Redesigning a nanobody against a Sphingomonas NIPSNAP family protein

The target is a NIPSNAP family protein from Sphingomonas, or possibly one domain of it: MAKITITDIIDAAPGRAAEVHKAYMDDYAPTARARGMELEQALISPPIYLTGQSNRLTFVWSVPDTAGFWKARLGGAGMPAVRGFWAKIAPLVVWRDRRAHEEAAAHV

The starting nanobody, numbered sequentially along its chain, is: QVQLQESGGGLVQAGGSLRLSCAASGSTSSINFMGWYRQAPGKEREQVAGIVNNVLTIYADSVKGRFTISRDNDTVYLQMNSLKPEDTAVYYCAAFEFDPRNWAKQKEYWGQGTQVTVSS

The predicted pose of the binder on its target:
Amino acid sequence: MAKITITDIIDAAPGRAAEVHKAYMDDYAPTARARGMELEQALISPPIYLTGQSNRLTFVWSVPDTAGFWKARLGGAGMPAVRGFWAKIAPLVVWRDRRAHEEAAAHV
Amino acid sequence: QVQLQESGGGLVQAGGSLRLSCAASGSTSSINFMGWYRQAPGKEREQVAGIVNNVLTIYADSVKGRFTISRDNDTVYLQMNSLKPEDTAVYYCAAFEFDPRNWAKQKEYWGQGTQVTVSS
Repeated sequence: MAKITITDIIDAAPGRAAEVHKAYMDDYAPTARARGMELEQALISPPIYLTGQSNRLTFVWSVPDTAGFWKARLGGAGMPAVRGFWAKIAPLVVWRDRRAHEEAAAHV
Repeated sequence: QVQLQESGGGLVQAGGSLRLSCAASGSTSSINFMGWYRQAPGKEREQVAGIVNNVLTIYADSVKGRFTISRDNDTVYLQMNSLKPEDTAVYYCAAFEFDPRNWAKQKEYWGQGTQVTVSS
């Protein structure tokens, strides 16, 4: 059974990364857990919050399988709290990316 | 641009069946998902069923075994059997286009909604 890894990468507006991190953990993370996602890591780069420059935040989540991934993603599309969160933090975010990965060997 | 047109809603007695249809038109070649969501009065919109690449079907637990999603080209269908009063809602067709280079963003297309009312 191949675990799916979801990586959420956020470049915060200069000096705003701690604020983004707090909002993500307070407002987004509970909605993700409700959809079966488990937080594995929450990371910043560089390893200090910058006051006048952008930090990159990386949130690493997992779901147990492909069906779990798609159920979580499709479920999020119906949740006003998810849409509202991203709208709320948009002024604090310069750029974001989300990737989903499965072990390549699962398909050989 | 993609437009979605739902049909097939209506009034039905409990235990009955309805079949919803949603036709997609426009630039549909990059649509990876089609599915159905519903919103009852006073409730948040919730996922009902979805189909990914004509291979993977996803259902809400509340409709499993009663509803069947299928897709034929640019039309998605929802066969709803053994309907209950709790299934009363506006049903929305949705289609999603993922950006293959950035999965944080997706283009979402939504229909206008079709009312399903299940009377006891």

All structures and binding outcomes here are computed predictions, not laboratory measurements.

What do Y59E/R101F, in the nanobody's CDR2 and CDR3 loops, do?

Prediction: Binding is expected to stay about the same, so the starting design remains the parent sequence. Position 59 only grazes target K71 as either residue. F101 gains a backbone hydrogen bond to target R99, and binder E108 a salt bridge to target R83, but these bring no clear benefit.

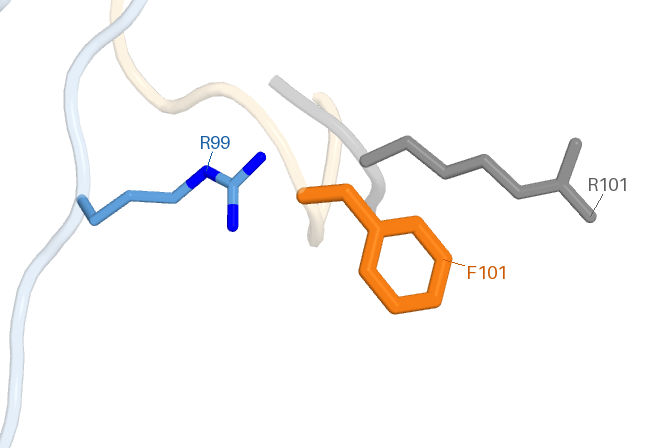
R101F beside target R99, with the old side chain gray, the new one orange and target residues blue. Throughout, dashed lines are the polar contacts of just the one model drawn; the text follows the consensus of the predictions, so the two can differ.

What about I58F/F98I/K105W, one replacement in CDR2 and two in CDR3?

Prediction: This step is predicted to strengthen binding and becomes the parent sequence. F58 keeps contact with target K71 and L74 while trading A67 for W70, plausibly a good partner for an aromatic ring. I98 holds on to target W70 but leaves R73, which position 105 hardly reaches before or after. No single replacement can take the credit.

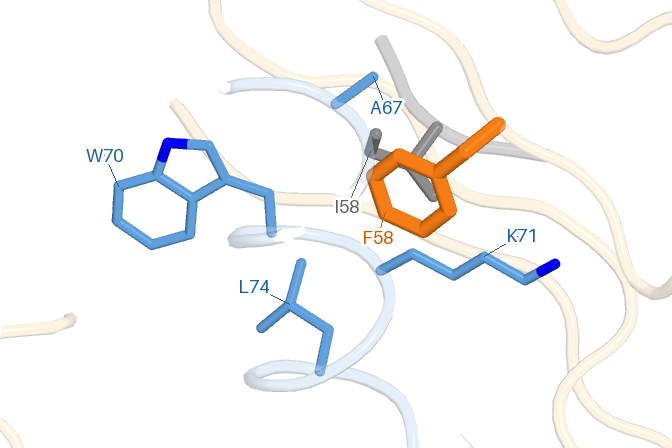
I58F among target A67, W70, K71 and L74.

How does F33K/F96Y, in CDR1 and CDR3, fare?

Prediction: The pair is predicted to weaken binding greatly and is dropped. In the parent sequence, F33 rests on target W70, and F96 on target L74 and A77. The variant cannot be placed reliably on the target. Adding a charge and a hydroxyl to this nonpolar patch may be costly, though their effects cannot be separated.

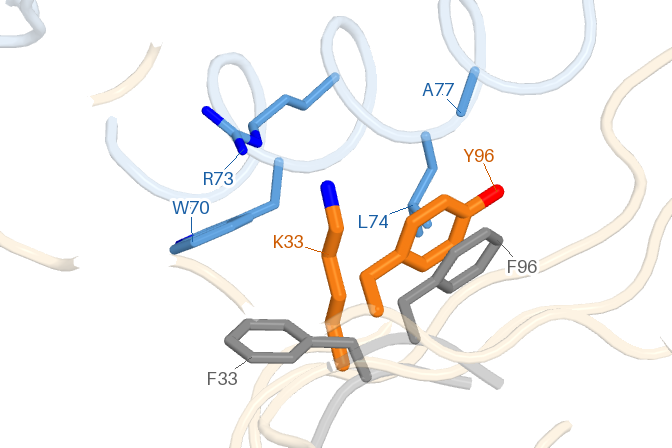
F33K/F96Y with target W70, R73, L74 and A77.

What happens with E108H alone, in CDR3?

Prediction: Weaker binding is predicted, and the parent sequence stands. E108 forms a salt bridge with target R83, which a mostly neutral histidine would probably give up. With no dependable model of the new complex, that explanation stays tentative.

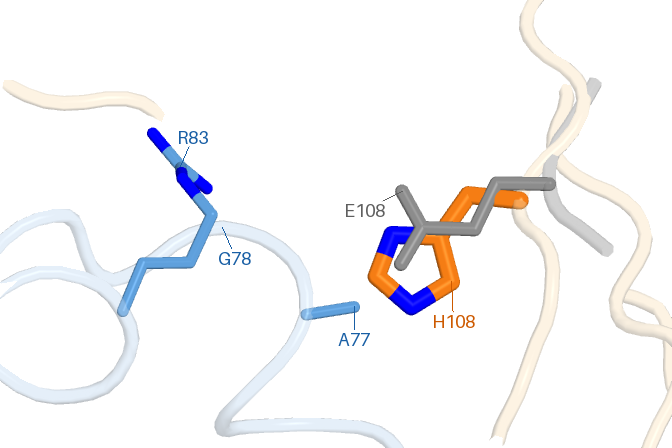
E108H near target A77, G78 and R83.

How does CDR2 respond to L56F?

Prediction: The replacement is predicted to weaken binding and is not kept. L56 lies against target T66 and A67, on a helix. The variant's binding geometry is uncertain, but a rigid ring may be too bulky here.

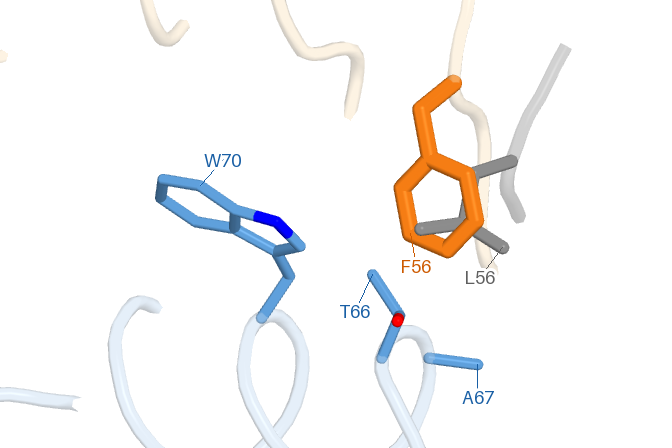
L56F beside target T66, A67 and W70.

What comes of F33L/F58L/R101K, one replacement in each CDR?

Prediction: Modelled binding weakens sharply, so the parent sequence stays. F33 and F58 both touch target W70, with F58 also covering K71 and L74, while binder R101 has no stable partner. No trustworthy arrangement emerges for the variant. Removing two rings around W70 could be responsible, but this step isolates neither.

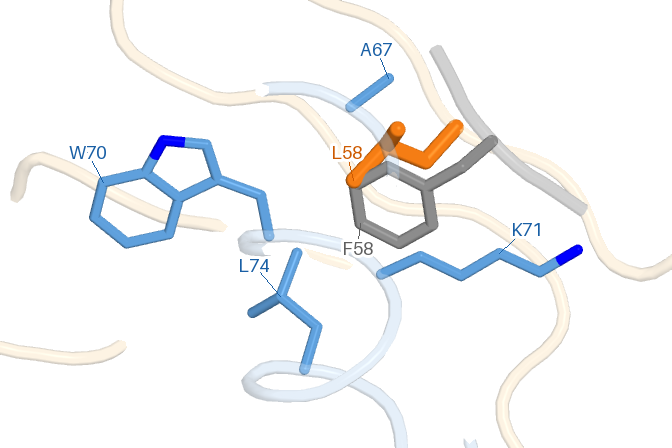
F58L with target A67, W70, K71 and L74.

Back in CDR2, what does L56V do?

Prediction: Computed binding is essentially unchanged, and leucine stays. Valine touches the same target residues, T66 and A67. Taken with L56F, this suggests that a modest aliphatic side chain is enough here.

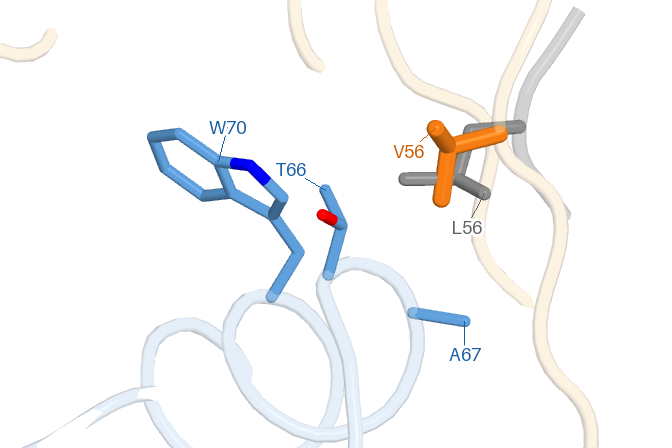
L56V beside target T66, A67 and W70.

What is the effect of Y59F, which removes a hydroxyl from CDR2?

Prediction: Little changes in predicted binding, and tyrosine is retained. Both residues hydrogen bond to target K71 through their backbone, which needs no hydroxyl.

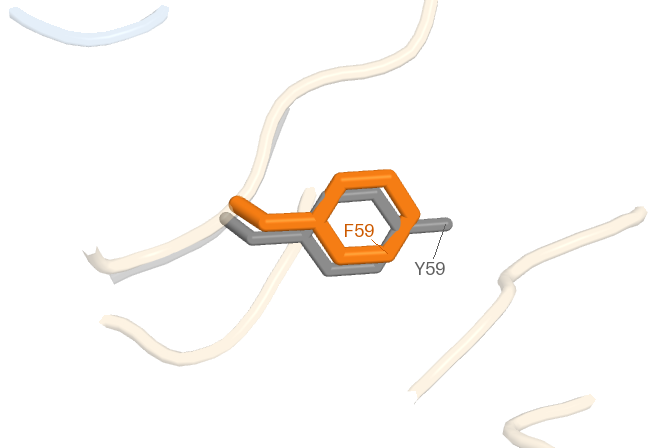
Y59F, with no target residue close enough to draw.

And Y59R, which puts a positive charge there?

Prediction: Binding is expected to hold level, leaving the parent sequence as it is. The backbone bond to target K71 persists, again suggesting that this side chain matters little.

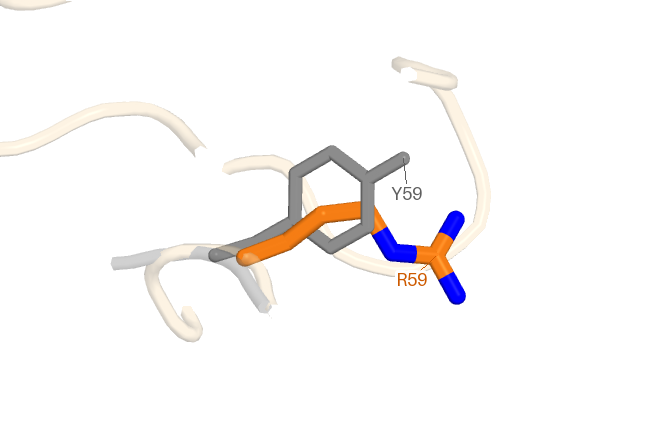
Y59R, with no target residue near enough to show.

What follows from W103L, in CDR3?

Prediction: This replacement is predicted to strengthen binding greatly and enters the parent sequence. W103 contacts target I6, F69, R73 and R98. Leucine keeps F69, R98 and a backbone hydrogen bond to R73, adds target R99 and A100, and makes a backbone-to-backbone hydrogen bond with R98. The smaller side chain may let the loop settle closer to the target's strand. In the framework, binder Y37 and R45 also gain contacts around target G78 and P80.

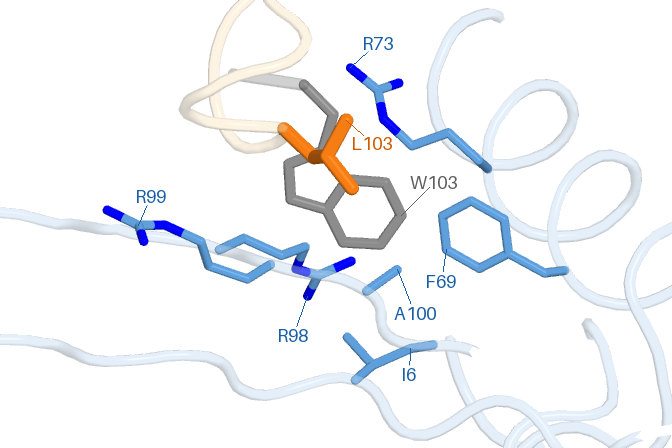
W103L among target I6, F69, R73, R98, R99 and A100.

Where does Y59W/F96T/N102H, spanning CDR2 and CDR3, lead?

Prediction: The combination is predicted to weaken binding and is set aside. W59 preserves the backbone bond to target K71, but T96 keeps only target L74 and loses A77. N102 hydrogen bonds to the backbone of target R96 and R98 and leans on D97, whereas histidine merely brushes that strand. The losses at 96 and 102 are the likelier causes.

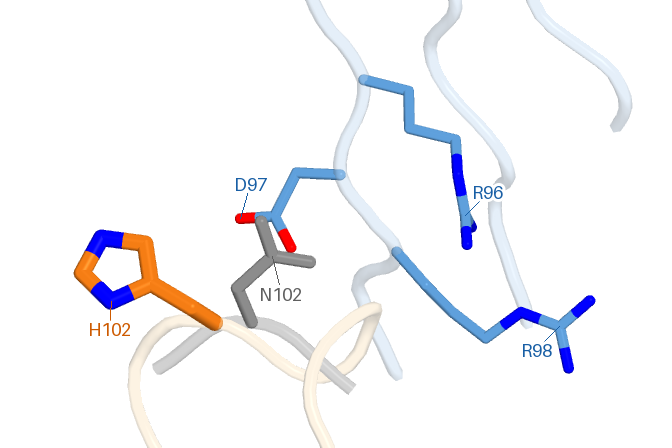
N102H beside target R96, D97 and R98.

How does F33L/E108I, in CDR1 and CDR3, turn out?

Prediction: Stronger binding is predicted, and both replacements join the parent sequence. L33 still meets target W70, though no longer L74. I108 exchanges the salt bridge to target R83 for nonpolar contact with A77, which binder Y37 now touches too. The salt bridge therefore looks dispensable, perhaps when new packing compensates. F33L also appeared in the rejected F33L/F58L/R101K, a reminder that a group's outcome does not apply to each member.

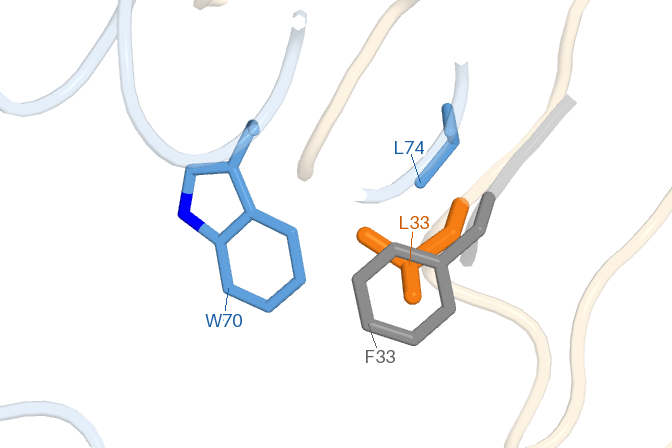
F33L with target W70 and L74.

What do Y59W/Q106E, in CDR2 and CDR3, change?

Prediction: Modelled binding is much the same, and neither is adopted. W59 retains the backbone bond to target K71, while position 106 turns a hydrogen bond with target R73 into a salt bridge. The cost of stripping water from a charge may offset the added attraction.

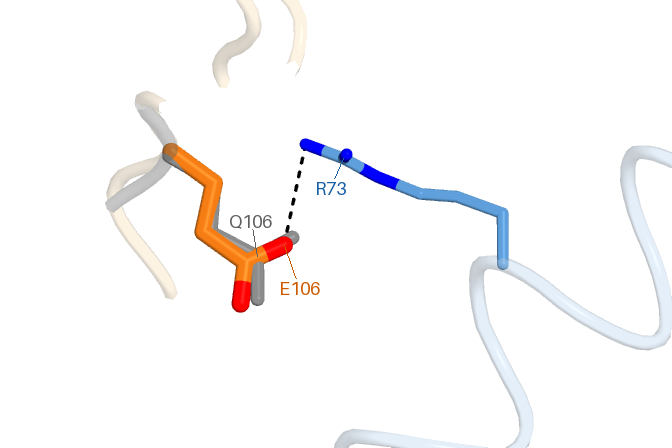
Q106E beside target R73.

What about V52H, in CDR2?

Prediction: Histidine is predicted to weaken binding, so valine remains. Both sit against target W70, but elsewhere binder Y37 and W110 lose target A77, and binder A104 loses target D97, as other contacts form. A larger, more polar residue may shift the nanobody's seating.

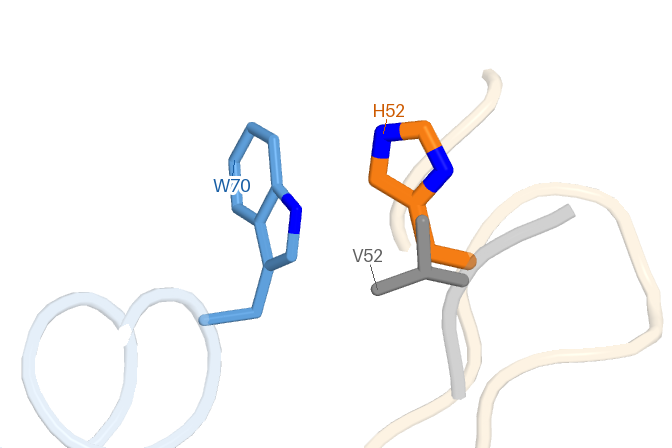
V52H against target W70.

What results from M34A/F58D, in CDR1 and CDR2?

Prediction: Predicted binding is far weaker, and the pair is discarded. Position 34 scarcely reaches target L74 either way. D58 touches target K71 but gives up W70 and L74, and the hydrogen bonds from binder Q47 and Y59 to K71 disappear. A carboxylate probably suits this nonpolar surface poorly, although M34A could also disturb the nanobody's own core.

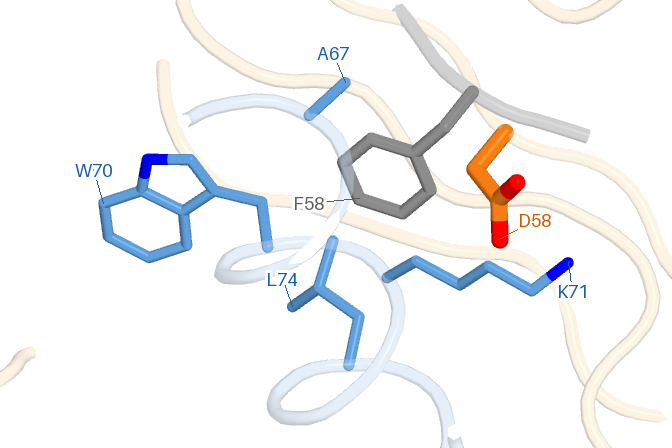
F58D among target A67, W70, K71 and L74.

How does F58I/Y59Q/N102A, in CDR2 and CDR3, compare?

Prediction: This step is predicted to weaken binding substantially and is not carried forward. I58 still contacts target W70, K71 and L74 and adds A67, so lost packing partners at 58 do not explain it. Q59 loses the backbone bond to target K71, and alanine cannot make N102's side-chain hydrogen bonds to target R96 and R98. Any of the three may contribute.

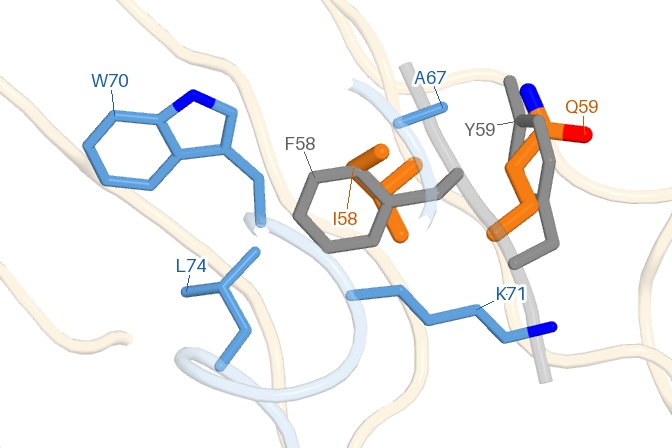
F58I/Y59Q with target A67, W70, K71 and L74.

The best design overall carries F33L/I58F/F98I/W103L/K105W/E108I. It has a confidently modelled interface and is predicted to bind far more strongly than the start: QVQLQESGGGLVQAGGSLRLSCAASGSTSSINLMGWYRQAPGKEREQVAGIVNNVLTFYADSVKGRFTISRDNDTVYLQMNSLKPEDTAVYYCAAFEIDPRNLAWQKIYWGQGTQVTVSS

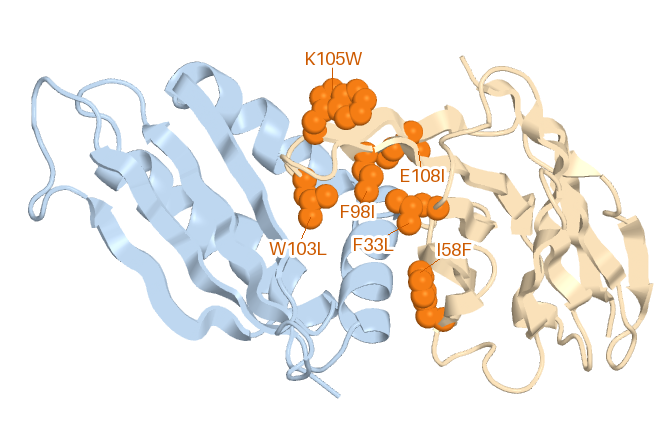
The final complex, with the target pale blue, the binder pale orange and side chains that differ from the start as orange spheres.

The predictions favor a binder that covers the target's helical W70, L74 and A77 with nonpolar side chains. In the best design, binder L33, V52, F58 and I98 surround W70, while Y37, F96, I108 and W110 meet A77. Phenylalanine looks preferable at 58 and 96, although neither position is ever changed alone, and leucine or valine suits 56. Along the target's strand from R96 to A100, the clearest predicted gain comes from leucine at binder position 103, next to an asparagine at 102 that hydrogen bonds to the target's backbone.

The predictions disfavor phenylalanine at binder position 56 and histidine at 52 or 108. Less directly, they argue against a charge at 33 or 58 and against replacing N102. Position 59 accepts varied side chains with no predicted benefit, and an added salt bridge at 106 shows no sign of helping.